The target was a BrnT family toxin from a Chloroflexota bacterium, with the sequence MSRYDWDQEKARVNLAKHGVSFEDAETVPGSGLARWAPDPLGHNDSARFVITGYSARGVLLVVVTSEHGPRPRIISARRATKREQHAYEARP

The starting nanobody (VHH), numbered sequentially like the target, was QVQLQESGGGLVQAGGSLRLSCVASGRTSSLPVDVWFRQAPGKERKFVAAIADGETAYAESVKGRFTISRDNAKNTVHLQMNSLKPEDTAVYYCHSIHRDGYDTYWGKGTQVTVSS

Modelled complex:
Amino acid sequence: MSRYDWDQEKARVNLAKHGVSFEDAETVPGSGLARWAPDPLGHNDSARFVITGYSARGVLLVVVTSEHGPRPRIISARRATKREQHAYEARP
Amino acid sequence: QVQLQESGGGLVQAGGSLRLSCVASGRTSSLPVDVWFRQAPGKERKFVAAIADGETAYAESVKGRFTISRDNAKNTVHLQMNSLKPEDTAVYYCHSIHRDGYDTYWGKGTQVTVSS
């Protein structure tokens, strides 16, 4: 059962552009080792987060979500850059 | 299961201050993500402030006036609200996201009323 909602057209564009499905991205927020940062450009009606973590397929992803209770949404997802991977691994 | 309980709401004059607290009890997480939302009558619930892994973010309407903080020892998140305005009148809800297994919890809310 999916814990996240998303716009299907955005999911298709994201997959074409970044090679990352939202189905894989949704495995990141609950992984236990994911790092969450509140997005300073958040919207007034939702909490927006940048979440970095390994997906169930073993890929380090950067996932942007809107967290607002009963229907959290995936906004975008991509592979982490080398710089982001080094920052992820360096954190305590 | 986790229960969240807000406290610290009430009636205050414009320009005044309130400090909200949200205490988590039950099977708590060591790595929660905490968010304050508010809901004015007839309006959608809106983001106020968030704290995750020591980083904070604020809605533009509250920047410089509100401060979110977390006391890990007490499993409590706070919202210090200064320079309150009538438009801050709302029910304030705490929301906690537990990253291990991704469970989410909501408090029942506390009323804040700011009179002019």

All structures, and the effect of each swap on binding, were computed rather than measured.

In the first trial, the binder was changed by P32L, with no net effect on predicted binding. Proline at this CDR1 position had no steady partner, whereas leucine reached target W36. The extra hydrophobic contact brought no evident benefit, and the starting sequence remained the working design.

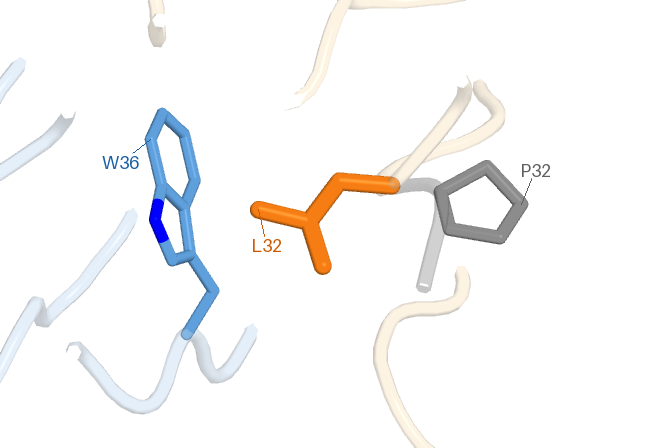
P32L beside target W36, with the old side chain in gray, the new one in orange and the target in blue. Here and below, any dashes link polar atoms that lie close in one sampled model; a bond that most other predictions lack is treated as absent in the text.

According to the structural model, A57M+R99G greatly decreased binding. Binder A57 in CDR2 had rested on target P38, and R99 in CDR3 on target W36. The variant could not be placed reliably, so neither the bulkier methionine nor the loss of the arginine could be singled out.

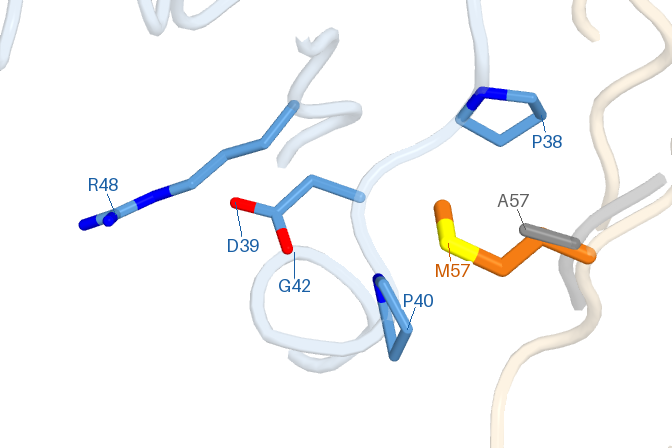
A57M near target P38, D39 and P40.

Against the target, the A52M+I97Y form was predicted to perform far worse than the working design. Binder A52 in CDR2 had touched target W36 and P38, while I97 in CDR3 lay against target W36 and E67. Both swaps added bulk around the tryptophan, which suggested crowding, although no dependable pose emerged to confirm it.

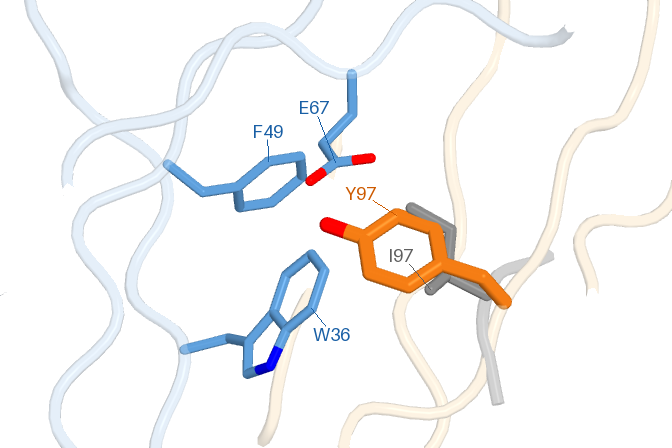
I97Y laid onto the earlier design's pose, with target W36, F49 and E67.

Following V33M+R99K, the modelled complex was much less stable. Binder V33 in CDR1 had sat against the aromatic rings of target W36 and F49, and binder R99 had shared the tryptophan. Methionine may have been too long for that space, but the variant's placement was uncertain and the two effects were inseparable.

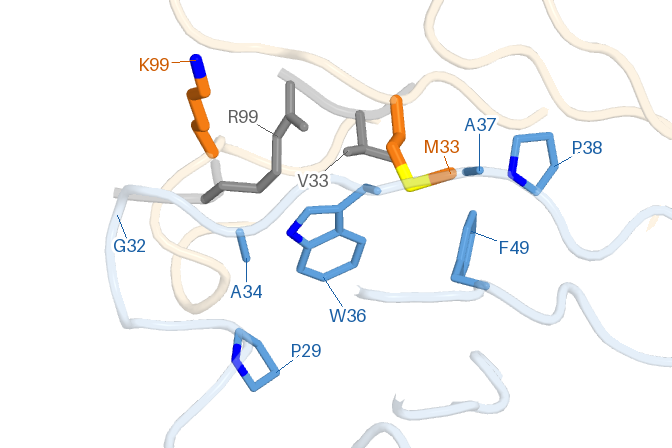
V33M+R99K with target residues including G32, W36 and F49.

The binder was next changed by A50Y+T56V in CDR2, and predicted binding was impaired. Binder A50 had contacted target P38 and F49, while binder T56 only grazed that proline. Tyrosine plausibly needed more room than was available, though without a trustworthy pose the cause stayed open.

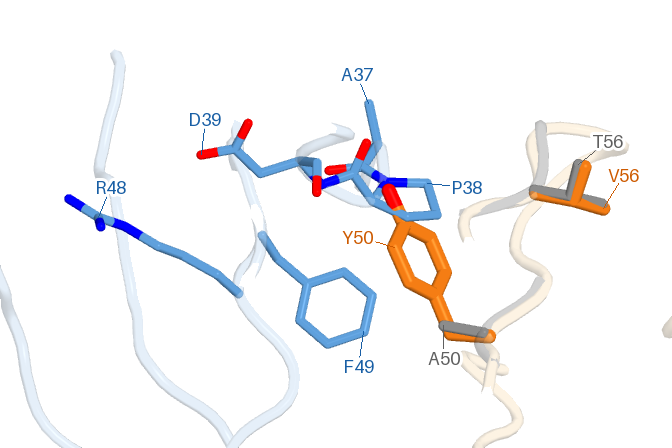
A50Y+T56V laid onto the earlier design's pose, near target P38 and F49.

In the structural model, T104R greatly increased binding. The CDR3 threonine had made no lasting contact, but arginine formed a salt bridge with target E67, hydrogen-bonded to target Y4 and lay against target P72. Its length and positive charge probably let it engage an acidic site beyond threonine's reach. Elsewhere, binder K46 gained a salt bridge with target D45, and the CDR3 contacts rearranged, with binder R99 and Y102 leaving target W36. This variant became the working design.

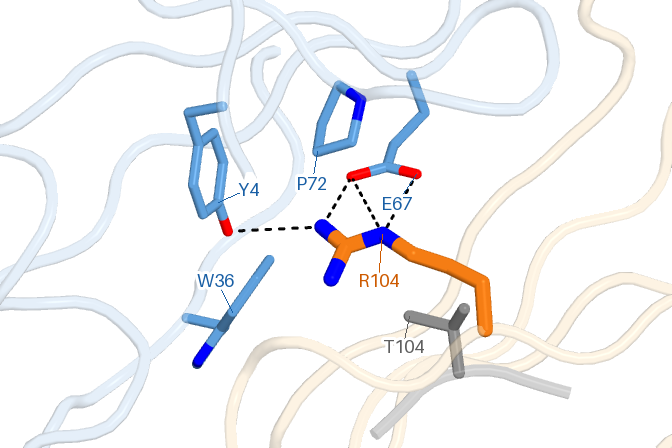
T104R with target Y4, W36, E67 and P72.

On this background, the P32L form was predicted to perform on a par with the working design. Leucine again met target W36 where proline had no stable contact, and the swap was not kept.

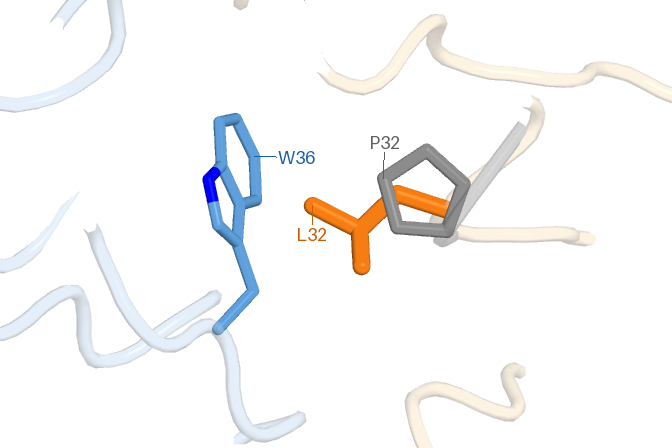
P32L beside target W36.

Following A52I+D100S, the complex was computed to be less stable. Binder I52 kept alanine's contacts with target W36 and P38 and added A37 and F49. In CDR3, S100 formed a backbone hydrogen bond with target G30, which aspartate had only brushed. However, binder A50 lost target P38, and binder D103 lost a salt bridge with target R3. These losses may have outweighed the gains, though neither swap could be blamed alone.

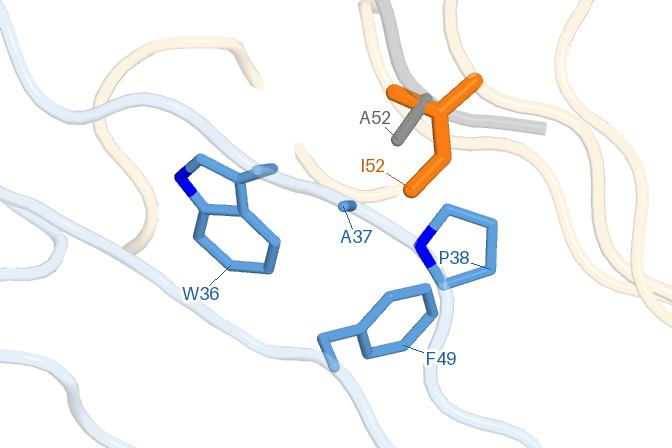
A52I among target W36, A37, P38 and F49.

The binder was then changed by D100N, and what followed was an enhancement of predicted binding. Both side chains merely skimmed target P29 and G30, so the contacts did not explain the gain. Removing a negative charge at the edge of the interface may have helped. The swap was carried forward.

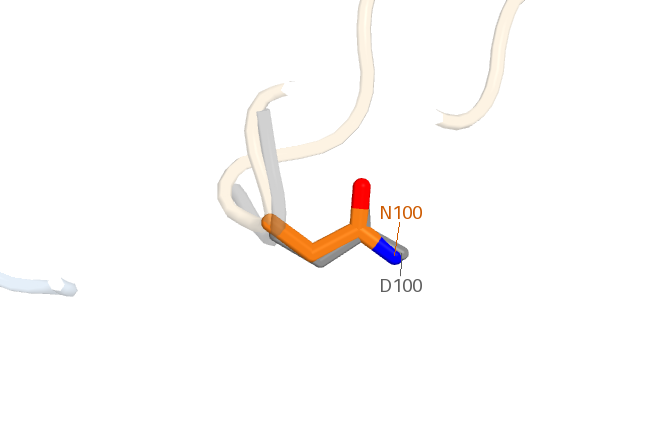
D100N, with no target residue close enough to be drawn.

According to the model, P32L left binding by the updated working design essentially unaffected. Leucine once more supplied a contact with target W36 that proline lacked, to no apparent advantage, and proline was retained.

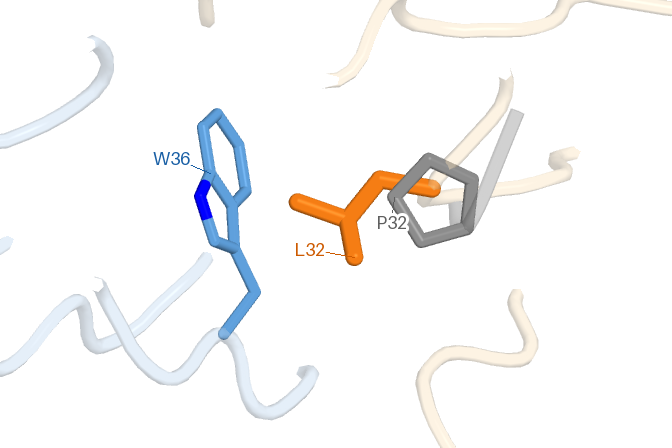
P32L next to target W36.

The D53N form performed about as well as the working design in the predictions. At this CDR2 position, aspartate and asparagine alike made only glancing contact with target R35 and W36, perhaps too little for the charge to matter. The working design stayed as it was.

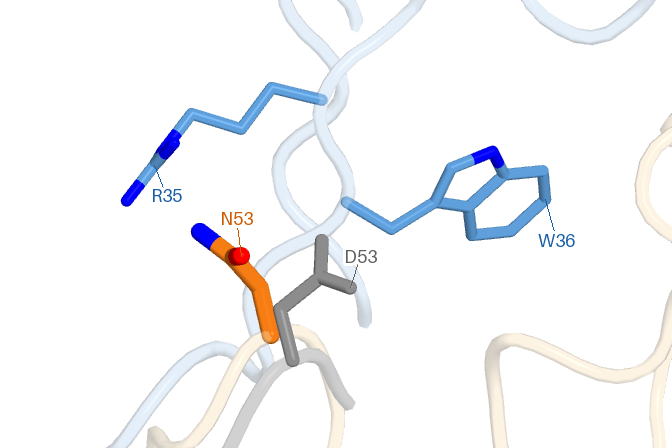
D53N with target R35 and W36.

Following D53N+R99Q, the modelled complex was more stable. Binder N53 now rested on target R35 and hydrogen-bonded to the backbone of target W36. Whereas binder R99 had hardly reached target P29 and G32, glutamine settled against G32 and hydrogen-bonded to the target backbone at G32 and A34, a role well suited to a neutral amide. Binder H95 and Y102 gave up hydrogen bonds to target E67 and E26, respectively. Because D53N alone had made no difference, the gain appeared to require R99Q, either by itself or in cooperation with N53. Both swaps entered the working design.

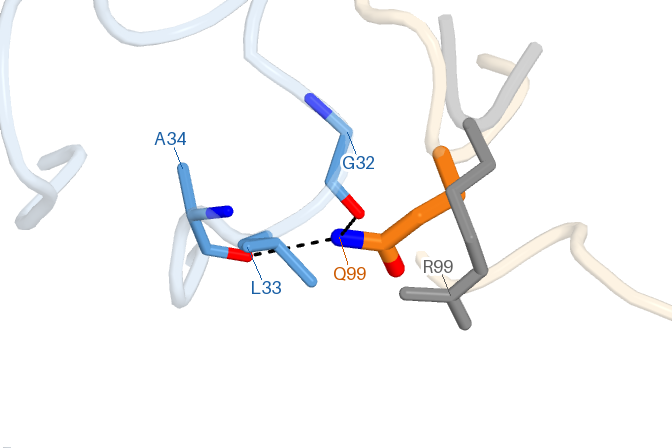
R99Q alongside target G32, L33 and A34.

When the binder was changed by Q99F, predicted binding suffered. Phenylalanine still lay against target G32, but its ring could not replace the hydrogen bonds to the backbone of target G32 and A34. This supported the inference that glutamine's polar tip mattered, and Q99 was kept.

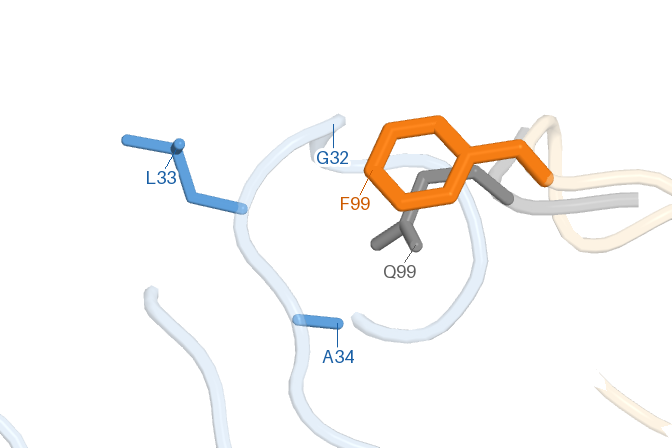
Q99F alongside target G32, L33 and A34.

The structural model indicated that I97H sharply decreased binding. Histidine preserved isoleucine's contacts with target W36 and E67 and also reached target F49, but binder N53 and Q99 lost their hydrogen bonds to target W36 and G32, respectively. A polar ring probably fitted this largely hydrophobic patch less well than a branched aliphatic chain, consistent with the earlier trial containing I97Y.

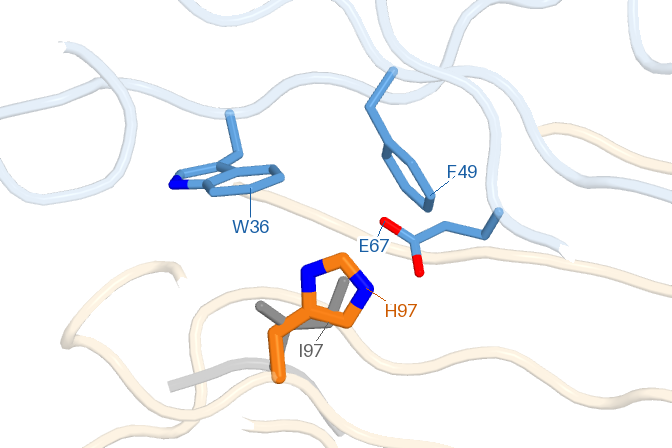
I97H among target W36, F49 and E67.

Against the target, the N100R form was expected to perform worse than the working design. Like asparagine, arginine scarcely touched the target loop around G30 and G32, yet binder Q99 lost its hold on target G32 and binder N53 its hydrogen bond to target W36. The harm was therefore probably indirect. Asparagine had now outperformed both an acidic and a basic residue here.

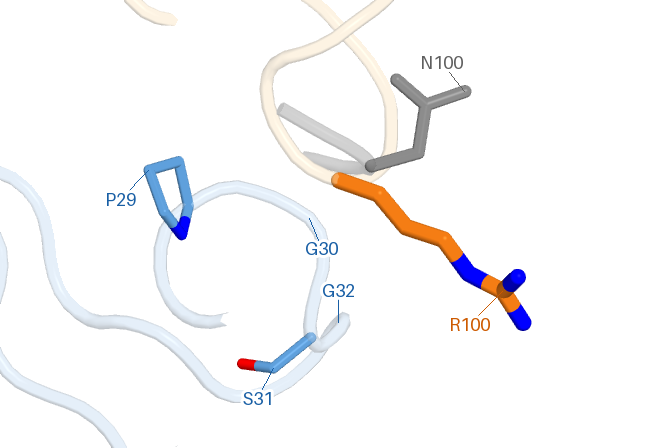
N100R near target P29, G30, S31 and G32.

Following G101Q, the predicted complex was far less stable. The backbone of this CDR3 glycine had hydrogen-bonded to target Y4 and P29. Glutamine instead pressed against target P29, G30 and W36 without either bond, and binder Q99 came away from target G32. The absence of a side chain had probably allowed the loop to approach closely.

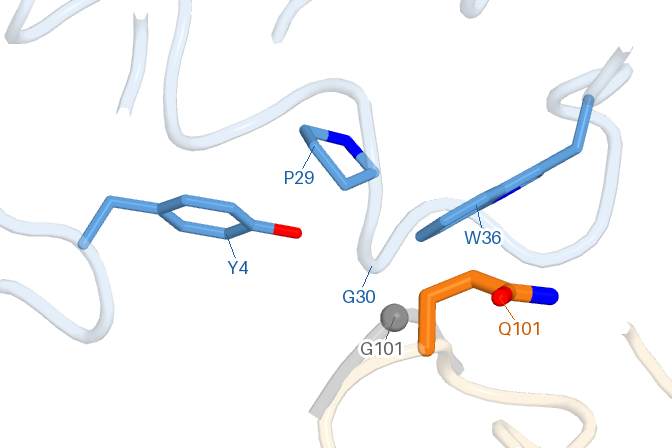
G101Q with target Y4, P29, G30 and W36.

The binder was changed by A52W, and a severe impairment of computed binding followed. Tryptophan touched target W36, A37 and P38, as alanine had, and added a hydrogen bond to the W36 backbone. Binder N53 lost its own bond to that backbone, however, while binder E55 left target P38 and binder Q99 lost its bond to target G32. The large ring seemed to displace its neighbours, in keeping with the paired trials that had put methionine or isoleucine here.

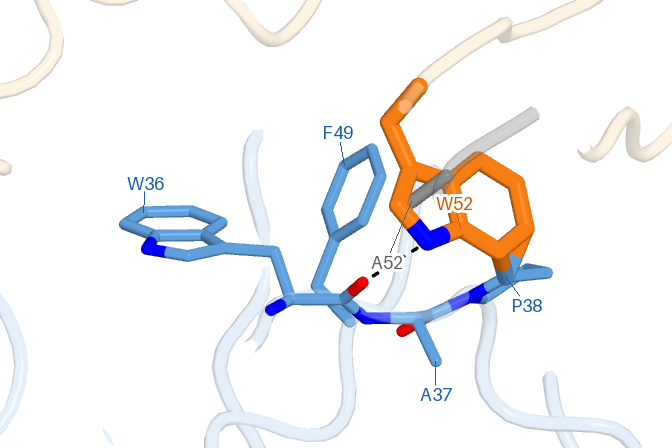
A52W among target W36, A37, P38 and F49.

The best design overall was D53N+R99Q+D100N+T104R, which had a confidently modelled interface and was predicted to bind far better than the starting nanobody. Its sequence was QVQLQESGGGLVQAGGSLRLSCVASGRTSSLPVDVWFRQAPGKERKFVAAIANGETAYAESVKGRFTISRDNAKNTVHLQMNSLKPEDTAVYYCHSIHQNGYDRYWGKGTQVTVSS

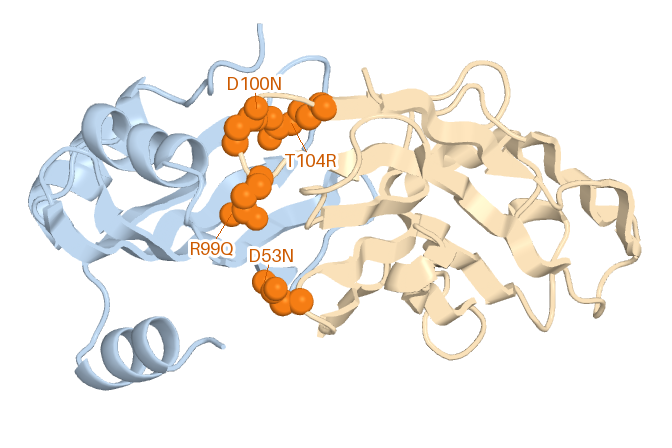
The final complex, with the target in pale blue, the binder in pale orange and the side chains that differ from the start as orange spheres.

The predictions favored a binder that covered target W36, P38 and F49 with compact hydrophobic side chains, supplied by binder V33, V35, A50, A52, A57 and I97, with framework F47 against target S46 and A47. Around this core they favored well-placed polar groups, above all an arginine at binder position 104 to engage target E67 and Y4. Glutamine at binder position 99, accompanied by asparagine at 53, bonded to exposed target backbone, while asparagine was preferred at binder position 100 and glycine at 101.

The predictions argued against enlarging the core residues, although only binder positions 52 and 97 were tested singly. They also disfavored phenylalanine at 99, a charge at 100 and glutamine at 101. Added contact alone, as with leucine at binder position 32, brought no predicted benefit, and swaps that disturbed the hydrogen bonds of binder N53, Q99 or G101 fared worse even when they touched more of the target.